Designing a minibinder against an Apibacter NUDIX protein

The target is a NUDIX domain-containing protein from Apibacter, or possibly one domain of it. Its site is built around an exposed beta strand, with neighboring strands, loops and helical segments on either side.

Target sequence: MQPIFKFCPNCKSNHLEYPHGSKIVCLDCNFEYYHNTAGATAVVIQKKDKVLLTIRNKEPKKGYLDLAGGFIDAMETAEQASFRELQEELNISIDTSKLKYINSYPNTYLYKDILYNTIDLFFLYKDDNLSVGDFDPIELKGYVWKNLSEIDLNEIAFDSHKKTLSILKKID

Starting binder, 63 residues: MARRRRTRILRVIVKNPNGNEDEYVFVIDDDDDDDDDDDSLDDFLAFLSRFLGFFDSVSIELQ

This is the structural model for those sequences.
């Protein structure tokens, strides 16, 4: 775990201690903070025999293939976060009752110079009538519909996504 | 009409020898960087050339 504070946010002391895991303690005022693992969701969207992969337009891993998803906001279920992210990124409105949980895997994600540990929750969403709408060009360079058997895992941005797609390749 | 950057969508259908088709949809920005060509199109072509042998068709749609 890399330090995220140079000074205590409560008393401005530089006497910070990282005793274990994600815990941060100020030795001068006893301020405590936990930089906990962030929740993230990712959705494998399947239309007939093809899976939707997005092309990243932001670091980390700009230009690599990705699954639609993102961090889970406070007071959201993973399914609600999946709905929100798919709508924001791809202008797709899904029926969350059709999300099928696959698995979870840990990942690390560098965002604005902070390294996040994440727990990535993966869902499968099958819909043969789904269409990608206008997508957010700030987030995505584009997308591809590709047969699951033909996905090159080396082109996938994150190890957790590679593992999940590998599992799906075995079942399919 | 909302304020817009000049964005275009390039749609590419790649026909594989086994009969499968991959559909790519890619955003191209008009970016006028000092005598440089459109980097978005060059980036996309570099992406395709790295992973594609050849293809039957390219479709271009403007937004």
């Amino acid at each position: 775990m890399q330090p995220i504070f140079k000074f205590c946010p409560n008393c401005k002391s530089n006497h910070l201690e990282y005793p274990h895991g994600s815990k941060i303690v100020c030795l001068d005022c006893n301020f405590e903070y936990y930089h906990n693992t962030a929740g993230a969701t990712a959705v494998v969207i399947q239309k007939k025999d093809k899976v939707l992969l997005t092309i990243r337009n932001k670091e980390p891993k700009k230009g690599y293939l990705d699954l639609a998803g993102g961090f889970i906001d406070a007071m959201e279920t993973a399914e609600q976060a999946s709905f929100r992210e798919l709508q924001e990124e791809l202008n797709i409105s899904i029926d969350t009752s059709k999300l099928k949980y696959i698995n979870s895997y840990p990942n690390t994600y560098l965002y604005k110079d902070i390294l996040y540990n994440t727990i990535d929750l993966f869902f499968l969403y099958k819909d043969d009538n789904l269409s990608v709408g206008d997508f957010d060009p700030i987030e995505l360079k584009g997308y591809v519909w590709k047969n699951l058997s033909e996905i090159d895992l080396n082109e996938i941005a994150f190890d957790s996504h590679k593992k999940t797609l590998s599992i799906l390749k075995k079942i399919d | 009409m909302a304020r817009r950057r000049r964005t275009r969508i390039l749609r590419v259908i790649v026909k594989n020898p086994n009969g499968n088709e991959d559909e790519y949809v890619f955003v191209i920005d008009d970016d006028d960087d000092d005598d440089d060509d459109d980097d978005s199109l060059d980036d996309f072509l570099a992406f395709l050339s790295r992973f594609l042998g050849f293809f039957d068709s390219v479709s271009i749609e403007l937004q």

All structures and outcomes here come from a structural model, so they are plausible predictions that have not been tested by experiment.

At the start, the binder's second strand pairs backbone to backbone with target Lys141, Tyr143 and Trp145, while its helix rests on target Ile55 and Glu155. Each step edits the binder and is compared with the parent, the best design so far. Edits carry forward only when they improve on it.

Is binding to the target lower or higher after N20D+Y24D? Prediction: Lower. In the parent, Asn20 hydrogen-bonds to target Glu150 and Tyr24 lies against target Val144. The variant cannot be placed reliably. A negative charge near that glutamate and the loss of an aromatic ring are both plausible causes.

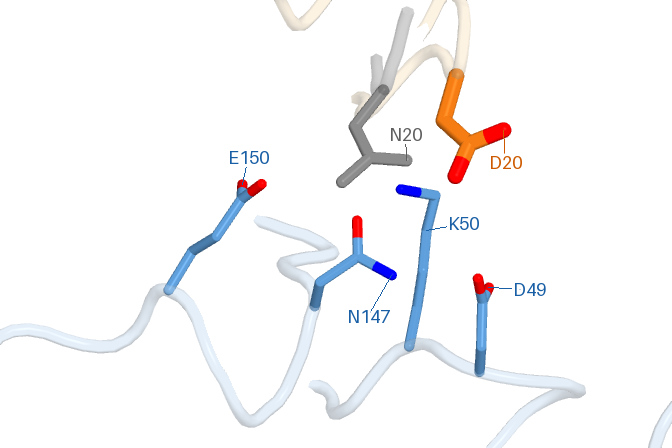
N20D overlaid on the parent's pose near target Asn147 and Glu150, with the old side chain gray, the new one orange and target residues blue. The close-ups each come from a single predicted structure, whose polar contacts are dashed; the text goes by what most predictions agree on, which may be fewer bonds.

Does E21Q+F51W help, hurt or make no difference? Prediction: It hurts. Binder Glu21 meets target Lys50 through a backbone hydrogen bond, and binder Phe51 touches target Glu155. No dependable arrangement emerges for the variant. Glutamine could keep a backbone bond, so the bulkier tryptophan is the likelier suspect.

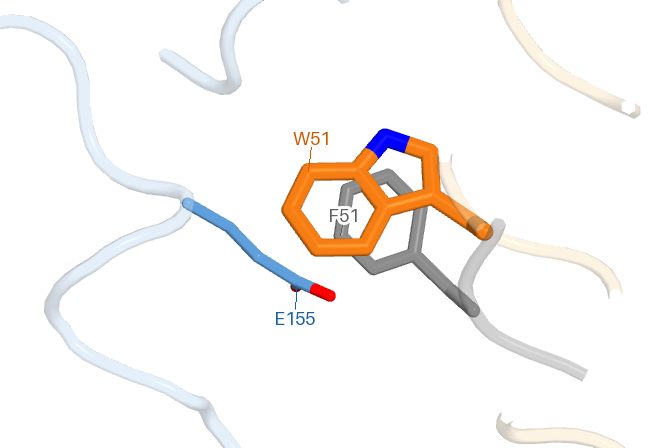
F51W beside target Glu155.

Relative to the parent, is V25K+F26E a tighter or a looser binder? Prediction: Looser. Binder Val25 lies against target Tyr143, and binder Phe26 against target Ile55 and Lys141. The variant's position is uncertain, but two charges mid-strand probably suit this largely nonpolar packing poorly.

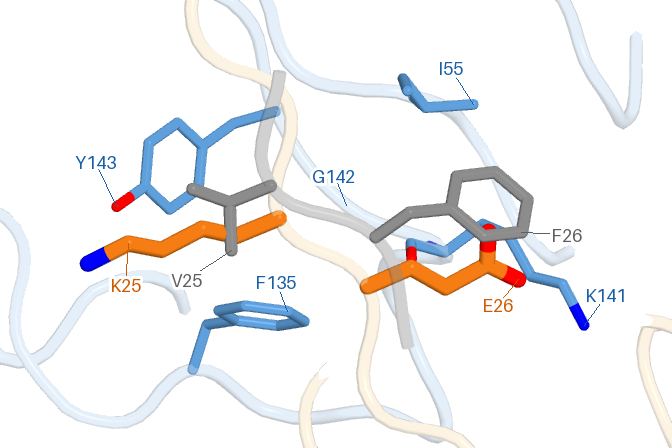
V25K+F26E overlaid on the parent's pose, with target Ile55, Lys141 and Tyr143.

Is binding lower or higher after N20Y+D22E? Prediction: Neither; essentially the same. Binder Tyr20 still touches target Asn147 and Glu150 but gives up asparagine's hydrogen bond. Binder Glu22, like the aspartate it replaces, forms a salt bridge with target Lys146 while sitting near the like charge of target Glu150.

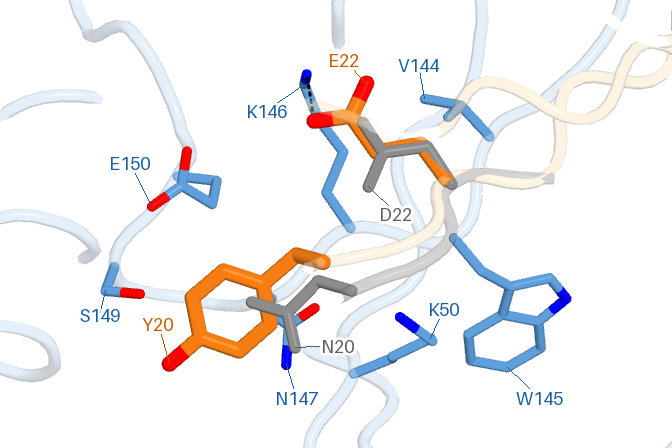
N20Y+D22E with target Lys146, Asn147 and Glu150.

How does N16K+N20F rate: helpful, harmful or neutral? Prediction: Very helpful, and it becomes the parent. On the binder's first strand, Asn16 only grazes target Glu150, whereas Lys16 forms a salt bridge with it, despite the positive target Lys146 nearby. Binder Phe20 covers target Asn147 and Glu150. The new charge pair is a likely source of the gain, though the edits are not tested separately.

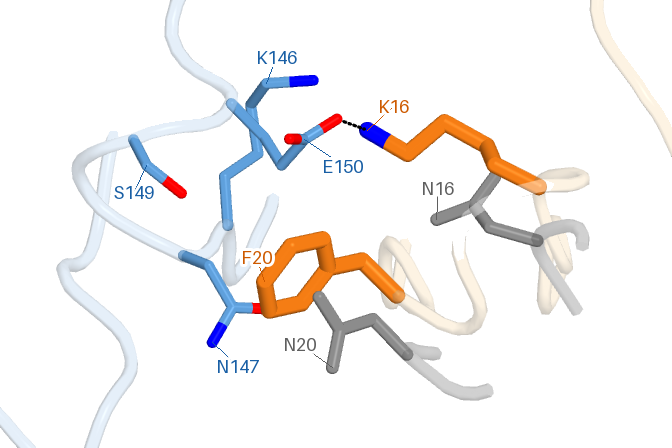
N16K+N20F with target Lys146, Asn147 and Glu150.

Does K16Y+F26Q bind more tightly or more loosely than this parent? Prediction: Far more loosely. Binder Tyr16 makes no lasting contact, so the salt bridge to target Glu150 disappears, as does the hydrogen bond from binder Asn18. Binder Gln26 still reaches target Ile55, but offers a polar amide to a nonpolar partner.

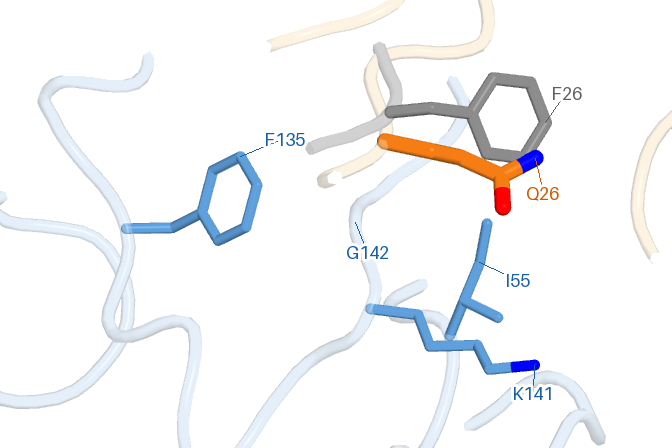
F26Q with target Ile55, Phe135 and Lys141.

Is binding lower or higher after F20Y+F26L? Prediction: About the same. Binder Tyr20 keeps the ring's contacts with target Asn147 and Glu150. The smaller binder Leu26 only brushes target Ile55, suggesting that close packing from this position is not essential.

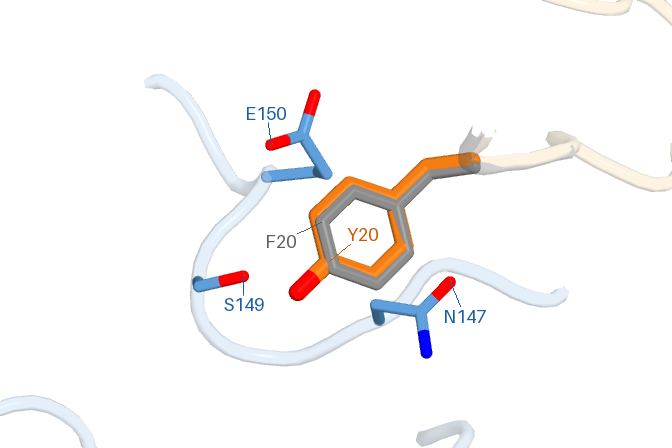
F20Y with target Asn147, Ser149 and Glu150.

Is E23K+V27I helpful, harmful or neutral? Prediction: Neutral. Despite the charge reversal, binder Lys23 still touches target Lys50 and pairs with the backbone of target Trp145. Binder Ile27, like valine, rests on target Phe135 and Pro137 and keeps its backbone bond to target Lys141.

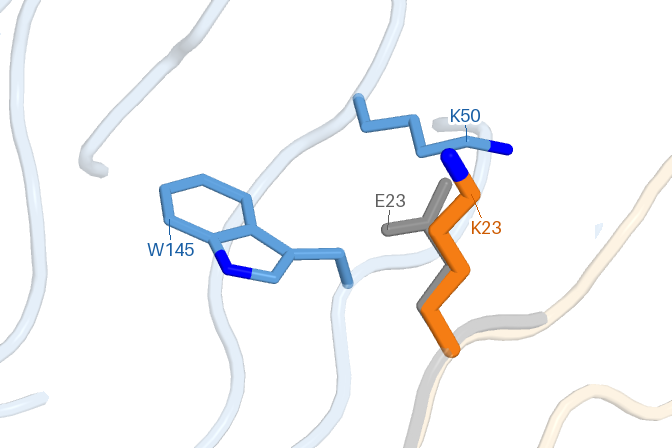
E23K with target Lys50 and Trp145.

Is E21I+V27I tighter or looser than the parent? Prediction: Neither; affinity roughly matches. Binder Ile21 keeps the backbone bond to target Lys50, and binder Ile27 again reproduces valine's contacts. A salt bridge appears between binder Arg50 and target Glu155, without a net benefit.

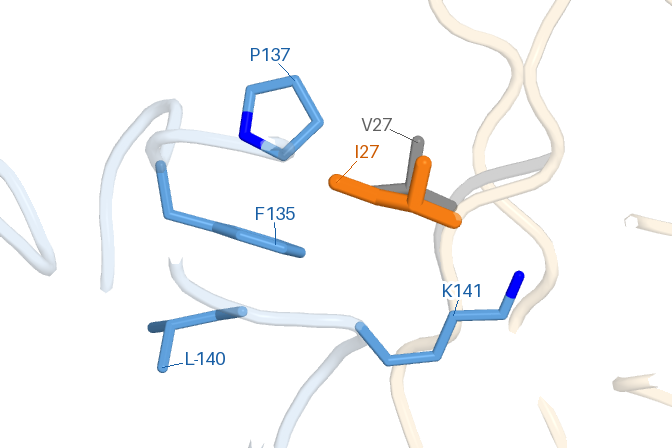
V27I with target Phe135, Pro137 and Lys141.

Does binding fall or rise after V25T+F47I? Prediction: It is essentially unchanged. Binder Thr25, branched like valine, stays against target Tyr143 and adds a hydrogen bond to it. On the binder's helix, Ile47 touches target Lys141, where Phe47 touches target Ile55. These changes may be minor or may cancel.

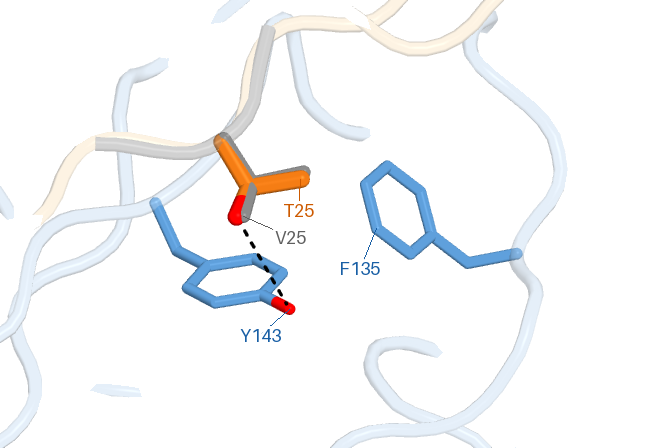
V25T with target Phe135 and Tyr143.

Does K16L+F47A help, hurt or make no difference? Prediction: It hurts badly. Binder Leu16 still touches target Glu150 but cannot pair with its charge, and binder Ala47 no longer reaches target Ile55. Either loss could matter.

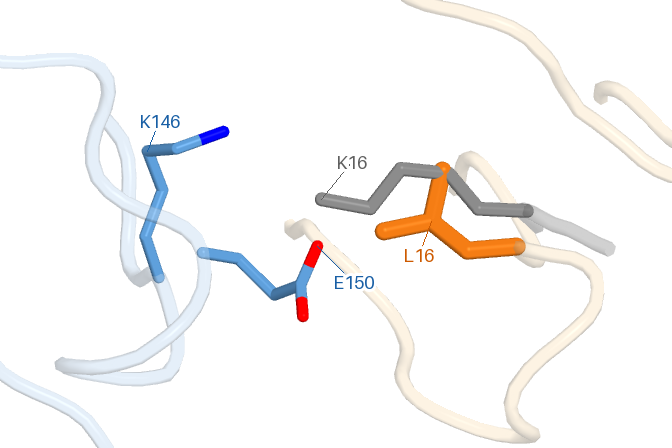
K16L with target Lys146 and Glu150.

Is E21N+E23G a tighter or a looser binder than the parent? Prediction: Looser. Both backbone bonds survive, but binder Gly23 has no side chain to lay against target Lys50. Glycine and asparagine are also poor strand formers, so the paired strand may be less stable.

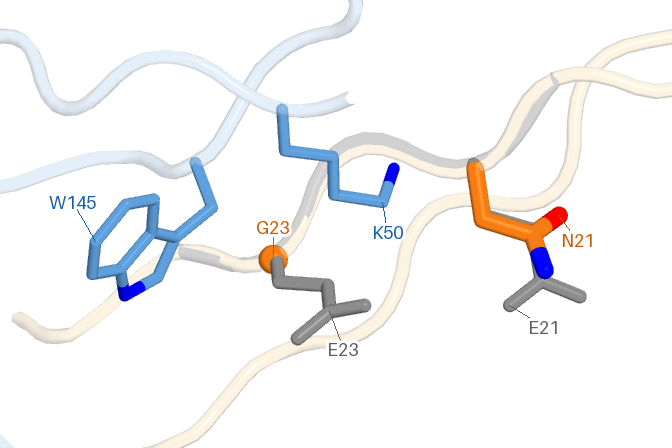
E21N+E23G with target Lys50 and Trp145.

Is binding lower or higher after E21K+V25A? Prediction: Neither. Binder Lys21 keeps the backbone bond to target Lys50, and even the small binder Ala25 touches target Tyr143. Binder Ile9 and Arg11 gain contacts with target Phe135 and Tyr143 respectively, perhaps compensating for the lost bulk.

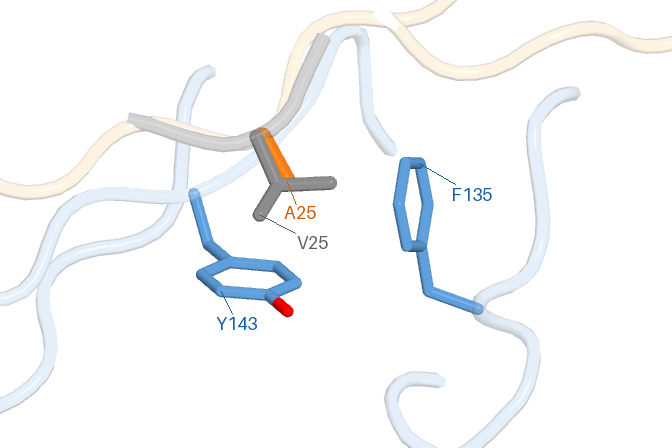
V25A with target Phe135 and Tyr143.

How does V27S+F47L rate: helpful, harmful or neutral? Prediction: Helpful, and both edits carry forward. Binder Ser27 gives up valine's contact with target Pro137 but adds hydrogen bonding to target Lys141. Binder Leu47 keeps target Ile55 and also reaches target Gly63 and Lys141. Meanwhile binder Phe51 meets target Ile55 and binder Arg50 pairs with target Glu155, suggesting a better-seated helix.

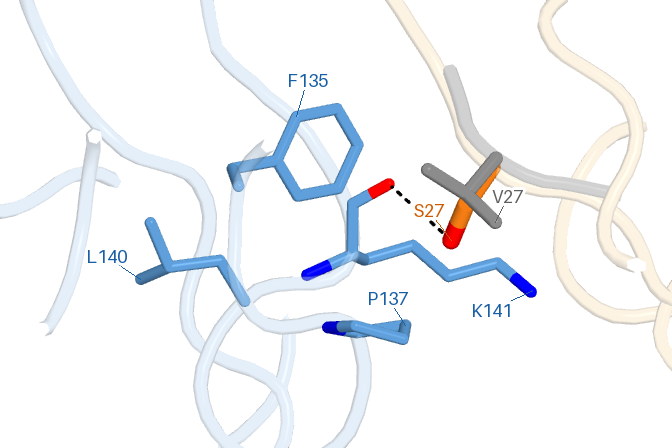
V27S with target Phe135, Pro137 and Lys141.

Is K16A+F20M tighter or looser than this parent? Prediction: Much looser. Binder Met20 retains phenylalanine's contacts with target Asn147 and Glu150, but binder Ala16 loses touch with the target. The missing salt bridge is again the likeliest explanation.

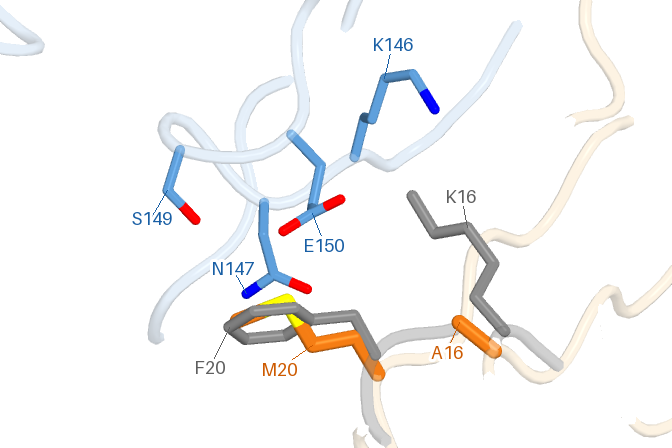
K16A+F20M with target Lys146, Asn147 and Glu150.

Is binding lower or higher after E21I+F51L? Prediction: Higher, making this the parent. Binder Ile21 keeps the backbone bond to target Lys50. Binder Leu51 leaves target Glu155 while staying on the nonpolar target Ile55 and Leu65, and binder Phe44 takes over from Leu47 against target Lys141. Since E21I is neutral in its earlier pairing, the smaller helix residue may be responsible, though no variant isolates it.

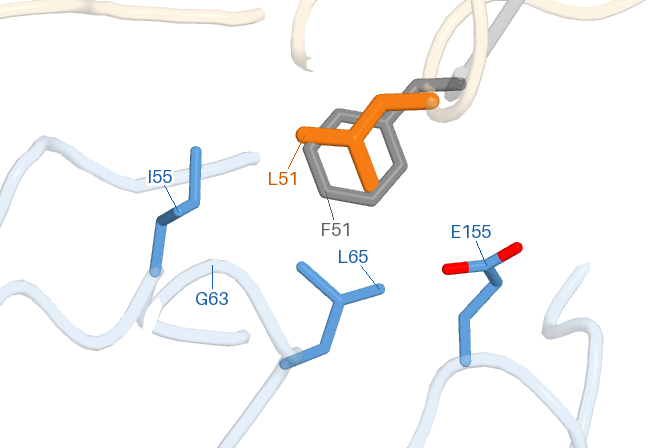
F51L with target Ile55, Leu65 and Glu155.

Does S27T+F44W help, hurt or make no difference? Prediction: It hurts. Binder Thr27 keeps the strand pairing and adds a contact with target Pro137, but binder Trp44 loses phenylalanine's contact with target Lys141. Binder Ile9 also leaves target Phe135. The larger ring may not fit, although threonine could contribute too.

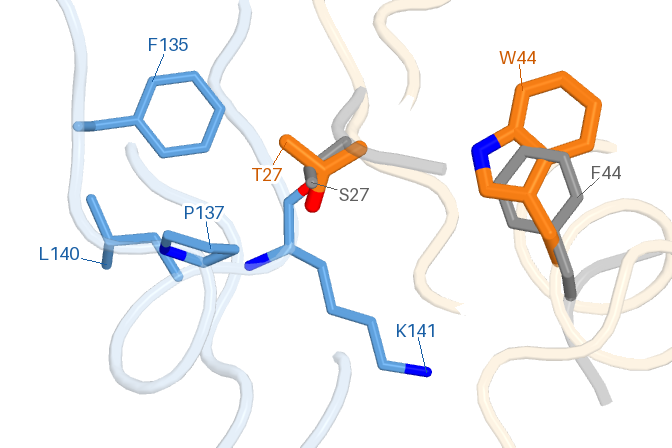
S27T+F44W with target Phe135, Pro137 and Lys141.

The best design overall is N16K+N20F+E21I+V27S+F47L+F51L. It is predicted to bind far better than the start, with a confidently modelled interface.

Final sequence: MARRRRTRILRVIVKKPNGFIDEYVFSIDDDDDDDDDDDSLDDFLALLSRLLGFFDSVSIELQ

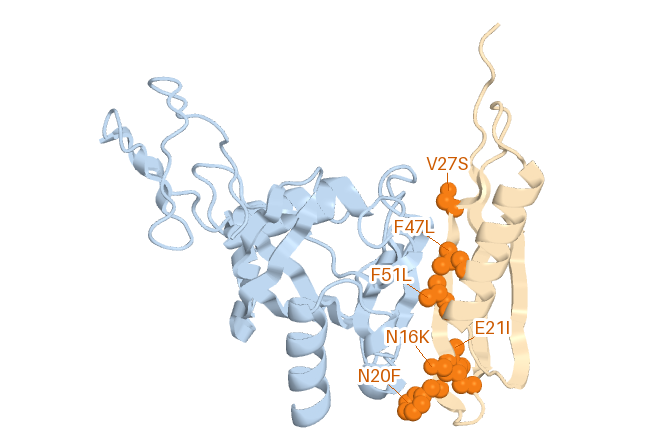
The final complex, with the target pale blue, the binder pale orange and side chains that differ from the start as orange spheres.

The predictions favor a binder that pairs its backbone at positions 23, 25 and 27 with target Trp145, Tyr143 and Lys141. Side chains along this binder strand have some freedom: glutamate, isoleucine or lysine at 21, glutamate or lysine at 23, and something small and uncharged at 25. Serine at 27 belongs to an improving pair.

The clearest preference is for binder Lys16 opposite target Glu150. Every variant replacing it suffers a large predicted loss, though each carries a second edit. Nearby, phenylalanine or tyrosine suits binder position 20, and an acid at 22 pairs with target Lys146. On the binder's helix, the predictions favor leucines at 47 and 51 over target Ile55, Gly63 and Leu65, flanked by binder Phe44 on target Lys141 and binder Arg50 on target Glu155.

Judging from paired edits, the binder changes to avoid are losing Lys16, aspartates at 20 and 24, charges at 25 and 26, poor strand formers at 21 and 23, and tryptophan at 44 or 51.